# Side-chain swaps in a minibinder against a UspA family protein

The target is a nucleotide-binding universal stress protein of the UspA family from Silvimonas, possibly a single domain of it: MSTILVPVDGSAAAMHAMQFAARLALHDSSLKLQLLNVQSPTLAGSLLEGIGSTVPLHQIMREQGEAVLEPYVKELTGRGIPFDAQVRNGRAADVICNHARSHNALRIVMGTAGTPASNYLFGSVAYAVVAESPVPVTLVK

The starting design is a minibinder of 65 residues: HKKIIILMIQFDKDDPNVITVYKITEEEYKELKKDGVVVKFKDKEYIDPSKDPDQIFIVFEKDEN

The site centres on the target strand running from Val137 to Val140. The binder's second strand lies alongside it, with backbone hydrogen bonds from binder Ile19 to target Leu139 and from binder Val21 to target Val137. Just before that strand, binder Asn17 pairs with the backbone of target Lys141.

Side chains fill in around this pairing. Binder Val18 rests against target Phe20 and Val140, binder Leu7 and Val21 against target Val130, binder Tyr22 against target Pro136, and binder Ile9 against target Leu121. Binder Thr20 hydrogen-bonds to target Arg107 and Thr138, while binder Lys23 reaches the backbone of target Ala131 and Ser133.

Nothing here is measured: all structures are predicted, and each effect comes from comparing how a model scores the interfaces. Every variant is built on the running best and judged against it, and swaps always refer to binder positions.

## 1. V18L+T20Y+Y22W

With V18L+T20Y+Y22W, the modelled interface deteriorates sharply. The model cannot place this binder with confidence, so there are no new contacts to read. All three swaps enlarge side chains on the same face of the pairing strand, which previously met target Phe20, Val140, Arg107, Thr138 and Pro136. Crowding could keep the backbones apart, though no single swap can be blamed. The starting design remains the running best.

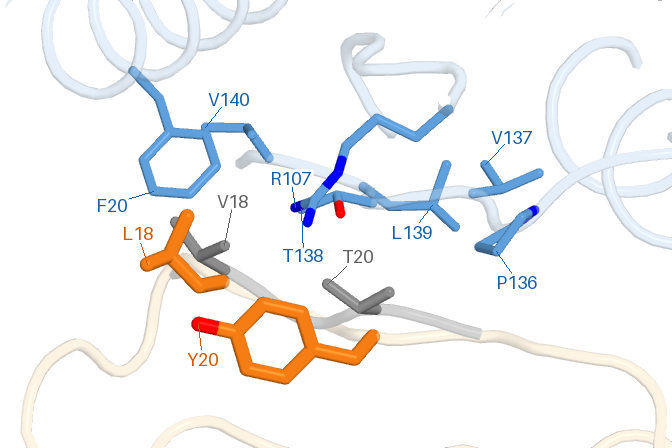
V18L and T20Y near target Phe20, Arg107, Thr138 and Val140, with old side chains in gray, new ones in orange and target residues in blue. Dashes in these pictures mark polar contacts in a single prediction; the text counts only contacts that most of the models share.

## 2. L7S+T20S+V21M

L7S+T20S+V21M is far inferior by the score and is discarded. No reliable pose emerges. Binder Leu7 and Val21 both lay against target Val130; serine offers little nonpolar surface there, and methionine is longer and more flexible than valine. Binder Ser20 keeps a hydroxyl but lacks the branching that helps threonine favor a strand. Any of these changes may contribute.

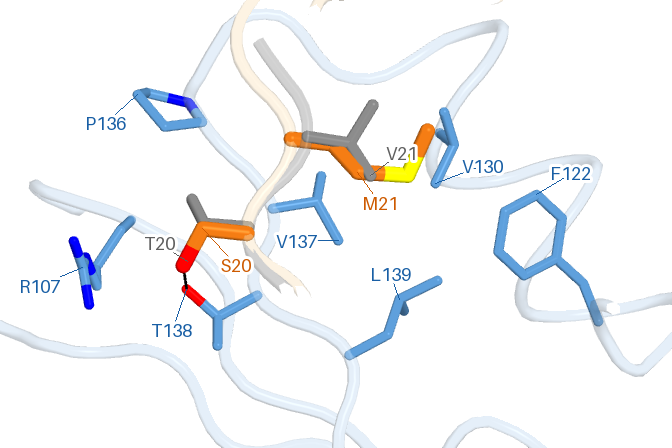
V21M and T20S beside target Arg107, Val130, Val137 and Thr138.

## 3. V18S+V21Y+Y22V

The modelled interface is much poorer with V18S+V21Y+Y22V, and the starting design stays. The binder's position is uncertain, so any explanation rests on the old contacts. Serine puts a small polar group where binder Val18 met target Phe20 and Val140. Tyrosine may be too large for the space by target Val130, and valine removes the ring that covered target Pro136.

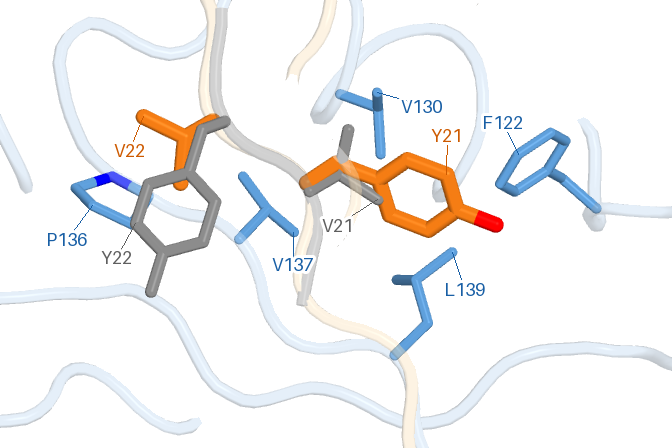
V21Y and Y22V with target Phe122, Val130, Pro136 and Val137.

## 4. D12E

D12E leaves the score essentially unchanged and is not kept. Binder Asp12, in a loop, only grazes target Phe20, whereas glutamate, one methylene longer, settles against it. An added contact at the rim of a site need not make a better design.

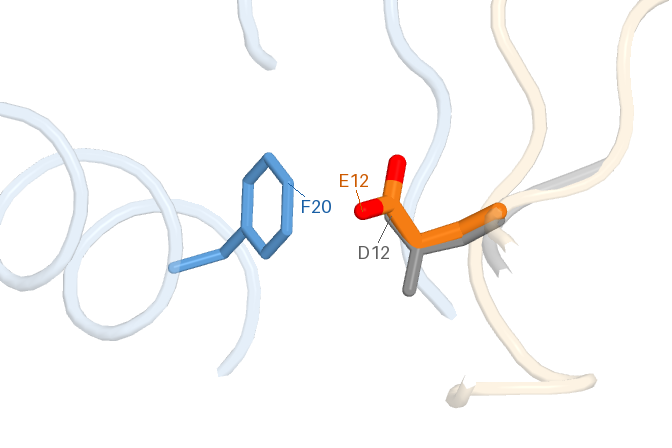
D12E next to target Phe20.

## 5. I19F+P49N+F60I+K62V

I19F+P49N+F60I+K62V is superior by the score and becomes the running best. Binder Phe19 keeps the backbone bond and packing that isoleucine had with target Leu139, and its ring also reaches target Thr112 and Phe122. On the binder's fourth strand, Ile60 lies against target Tyr127, where phenylalanine had no lasting contact. Binder positions 49 and 62 make no consistent contact before or after.

Elsewhere, binder Glu45 gains a hydrogen bond to target Tyr127, and binder Thr20 now packs against target Thr138. Wider coverage beside the paired strands is a plausible source of the gain, but the four swaps arrive together and share the credit.

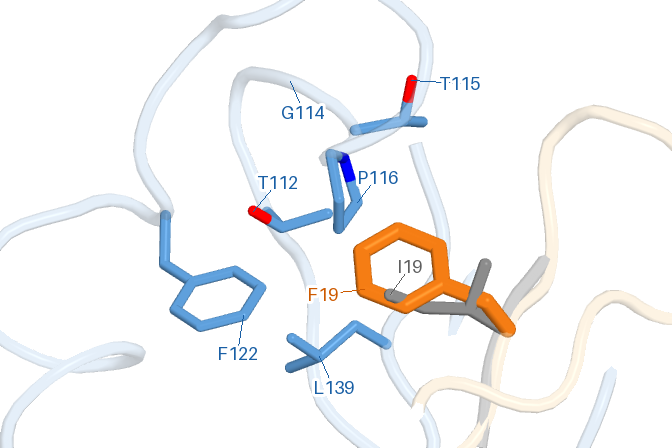
I19F among target Thr112, Pro116, Phe122 and Leu139.

## 6. L7T+F19Y+K42A+I47M

Under L7T+F19Y+K42A+I47M the modelled interface deteriorates, so the running best stands. Binder Thr7 loses leucine's contact with target Val130. Binder Tyr19 holds on to target Leu139 but leaves Thr112 and Phe122, perhaps because its hydroxyl is awkward in largely nonpolar surroundings. Binder positions 42 and 47 have no stable contact in either form.

The whole pose shifts as well. Binder Asp12 comes to rest on target Phe20, and the hydrogen bond from binder Glu45 to target Tyr127 disappears. Swaps can thus disturb contacts at positions they leave unchanged.

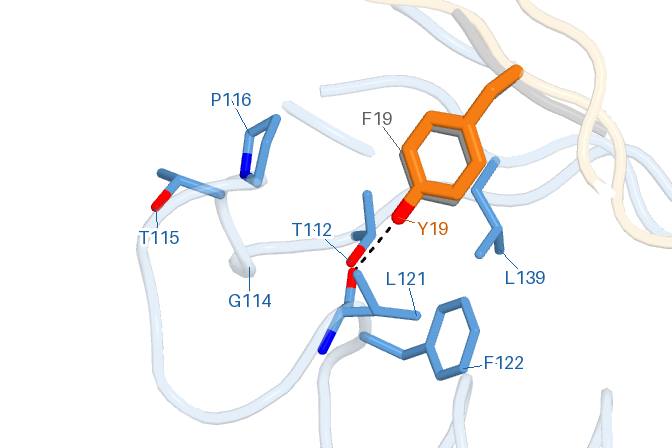
F19Y with target Thr112, Leu121, Phe122 and Leu139.

## 7. N17D+K23V+F41L

By the score, N17D+K23V+F41L is greatly inferior, and it is dropped. Several new contacts appear nonetheless. Binder Asp17 adds a salt bridge to its existing contacts with target Lys141, and binder Leu41 brushes target Pro116 and Leu121. Binder Phe11 and Ile58 pick up target Pro116 and Leu121, respectively.

The clear loss is at binder position 23. Lysine packs against target Ala131 and donates a hydrogen bond to its backbone, while the short, nonpolar valine merely skims target Val130. That loss is a reasonable suspect, although it is not tested alone.

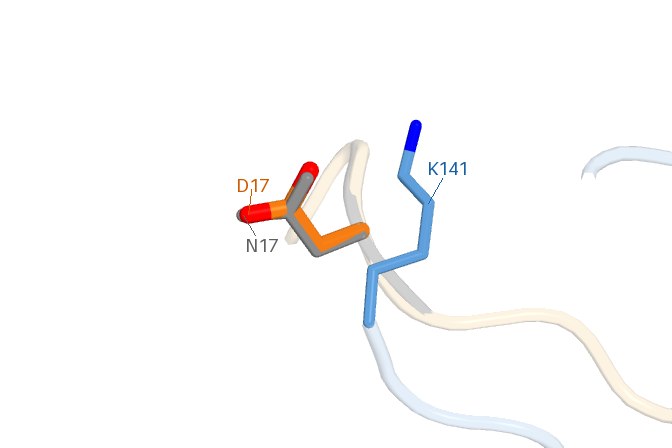
N17D beside target Lys141.

## 8. L7M+N17I+T20L+F41Q

L7M+N17I+T20L+F41Q makes the modelled interface deteriorate severely and is set aside. The model finds no dependable placement. Leucine cannot supply the hydrogen bond from binder Thr20 to target Thr138, and isoleucine may suit the loop beside target Lys141 less well than asparagine. The other swaps alter the binder's contact with target Val130 and a loop position with no firm contact. Every variant so far that replaces binder Thr20 loses its pose, but always with other swaps present.

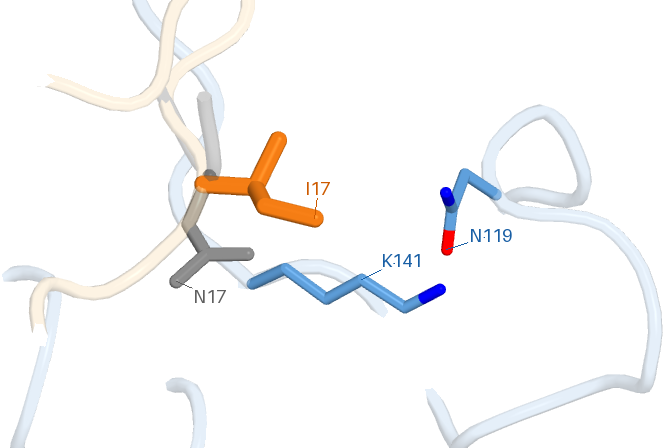
N17I near target Asn119 and Lys141.

## 9. F19V

F19V scores about level with the running best, which keeps Phe19. Binder Val19 preserves the backbone bond and packing with target Leu139, trading target Thr112 and Phe122 for Pro116. Binder Thr20 also stops packing against target Thr138.

This single swap shows that the ring is dispensable here, and it cautions against crediting variant 5 to Phe19 alone. A nonpolar side chain on a well-paired backbone seems sufficient.

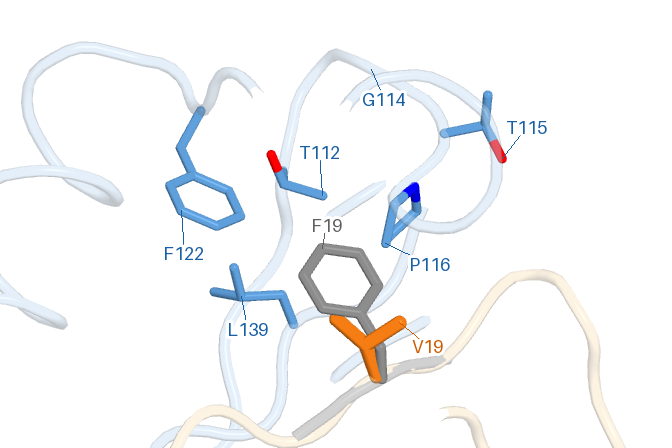
F19V with target Thr112, Pro116, Phe122 and Leu139.

## 10. V18H+I58L+I60R

The score puts V18H+I58L+I60R far below the running best, and it goes no further. Binder His18 still meets target Phe20 and Val140 and adds Thr138. Binder position 58 moves from target Phe122 to Leu121, and binder Arg60 adds a hydrogen bond to its packing with target Tyr127. Binder Asn17 no longer packs against target Lys141.

These contacts do not readily explain so large a drop. One possibility is the cost of burying polar histidine and charged arginine where nonpolar side chains sat.

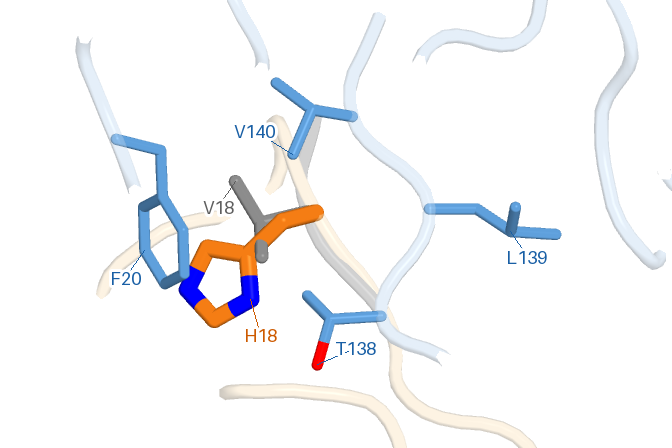
V18H against target Phe20, Thr138 and Val140.

## 11. I56L

With I56L, the modelled interface holds steady, and the swap is not adopted. Neither isomer makes a persistent contact from this position on the binder's fourth strand. Binder Phe11 gains a contact with target Pro116, to no evident benefit.

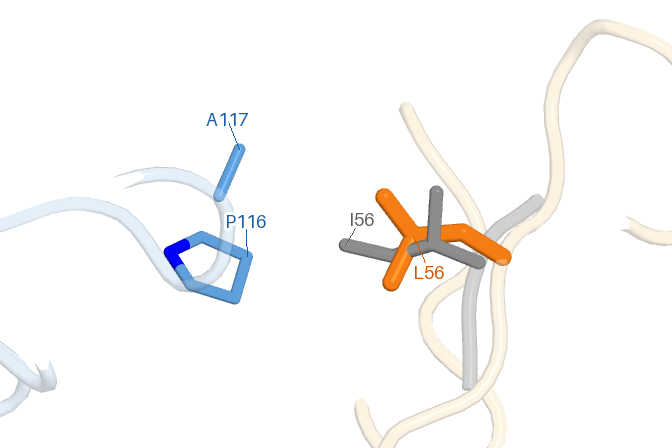
I56L in the vicinity of target Pro116 and Ala117.

## 12. I58L

I58L improves the modelled interface and is carried into the running best. Binder Ile58 packs against target Phe122, while leucine touches it only lightly, so the contacts do not account for the gain. Moving the side chain's branch point may ease the local fit. Since this swap helps alone, its companions, or the combination, are the likelier cause of the decline in variant 10.

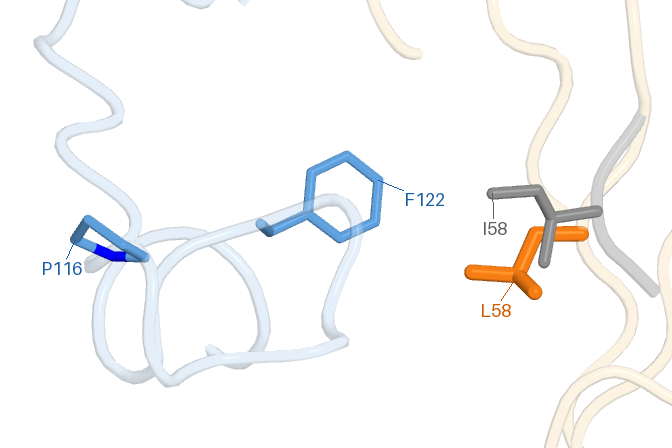
I58L near target Pro116 and Phe122.

## 13. N17D

N17D is neither superior nor inferior by the score, so Asn17 stays. Binder Asp17 has the same backbone bond and packing with target Lys141, this time without a salt bridge. Binder Lys42 gains a hydrogen bond to the backbone of target Asn119. Aspartate appears tolerated, which points toward K23V or F41L as the trouble in variant 7.

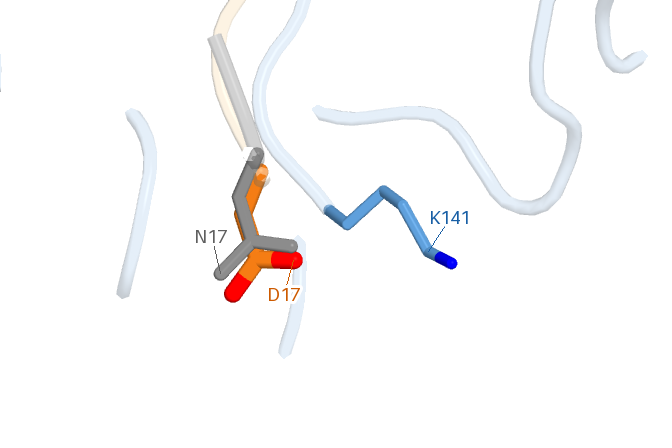
N17D alongside target Lys141.

## 14. L7I+N17D+V18I+E45R

The variant L7I+N17D+V18I+E45R is inferior by the score and is left behind. The first three swaps preserve the binder's contacts: a light touch on target Val130, the pairing with Lys141, and packing against Phe20 and Val140. Binder Lys23 even regains a hydrogen bond to the backbone of target Ser133.

Binder Glu45, however, both packs against target Tyr127 and hydrogen-bonds to it, whereas arginine leaves that residue and only brushes target Tyr120. A carboxylate is a good acceptor for a tyrosine hydroxyl, and its loss is the most visible candidate for the decline.

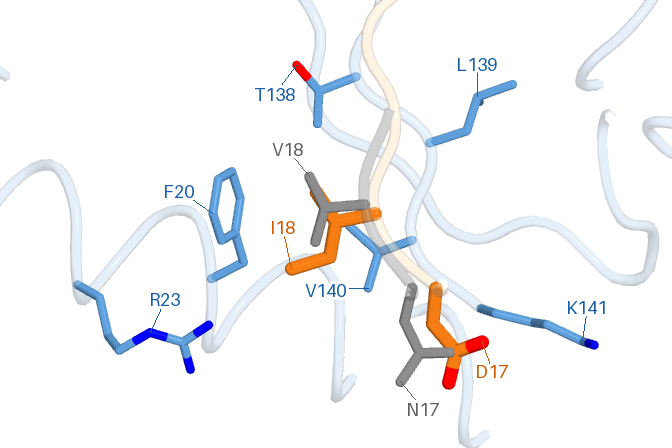
V18I and N17D with target Phe20, Val140 and Lys141.

## 15. V38P+K42G+I56L

With V38P+K42G+I56L the modelled interface improves, and all three swaps join the running best. None of the new residues contacts the target consistently, and glycine gives up the faint contacts of binder Lys42 with target Asn119 and Tyr120. The explanation may lie within the binder, since proline restricts a loop and glycine permits unusual turns. I56L was neutral on an earlier background, which hints at the loop swaps without separating them.

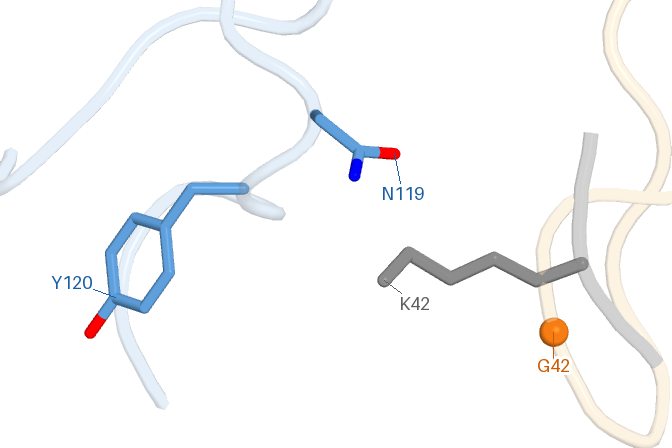
K42G near target Asn119 and Tyr120.

## 16. K23R+E45K+L56A+I60A

K23R+E45K+L56A+I60A brings a steep deterioration in the modelled interface and is not retained. Binder Arg23 maintains the hydrogen bond to the backbone of target Ala131, and binder position 56 remains without a regular contact. The visible losses centre on target Tyr127: binder Lys45 packs against it without glutamate's hydrogen bond, and binder Ala60 scarcely reaches it. Weaker contact with this tyrosine probably matters, though two alanines could also loosen the binder's own sheet.

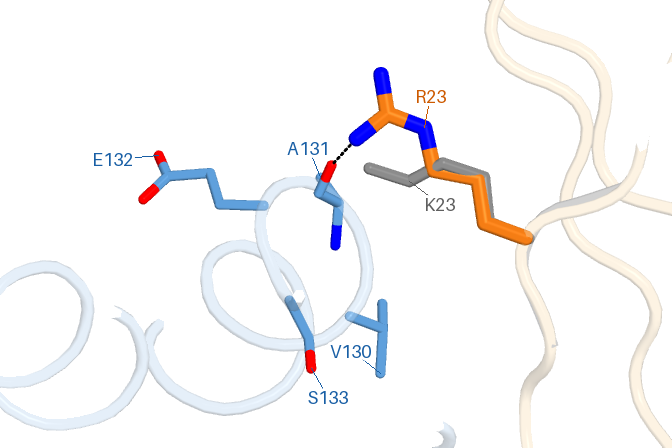
K23R beside target Val130, Ala131, Glu132 and Ser133.

## The resulting design

The best design overall is variant 15: HKKIIILMIQFDKDDPNVFTVYKITEEEYKELKKDGVPVKFGDKEYIDNSKDPDQLFLVIEVDEN

It carries I19F+V38P+K42G+P49N+I56L+I58L+F60I+K62V. It is far superior to the start by the score, and its interface is predicted with confidence.

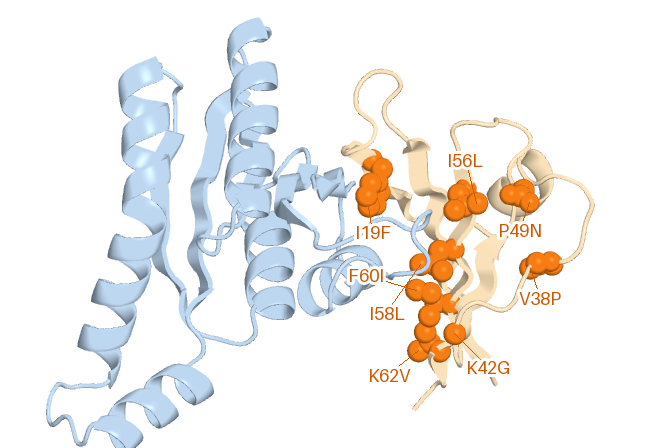
The final complex, with the target in pale blue, the binder in pale orange and side chains that differ from the start as orange spheres.

## What this target wants from a binder

The predictions favor a binder strand paired with the target's, with binder positions 17, 19 and 21 bonding to the backbone of target Lys141, Leu139 and Val137. Binder position 17 accepts asparagine or aspartate, and position 19 a nonpolar side chain such as phenylalanine or valine. The favored designs keep compact valines at binder position 18, against target Phe20 and Val140, and at position 21, against target Phe122 and Val130. They also keep binder Thr20 bonded to target Thr138, Tyr22 over target Pro136, and a long hydrogen-bond donor at position 23 for the backbone of target Ala131.

Beside the strand, the predictions favor nonpolar cover: binder Leu7 on target Val130, Phe41 on Leu121, and Leu58 on Phe122. Target Tyr127 is best served by binder Glu45 for a hydrogen bond and Ile60 for packing.

They argue against resizing several strand residues at once, putting polar groups at binder positions 7, 18 or 19, introducing positive charge at 45 or 60, and shortening 23 or 60. These cautions come from combined swaps, so they are less certain for any one position. Extra contacts alone are a poor guide to predicted binding, and binder loops with little direct contact deserve attention too.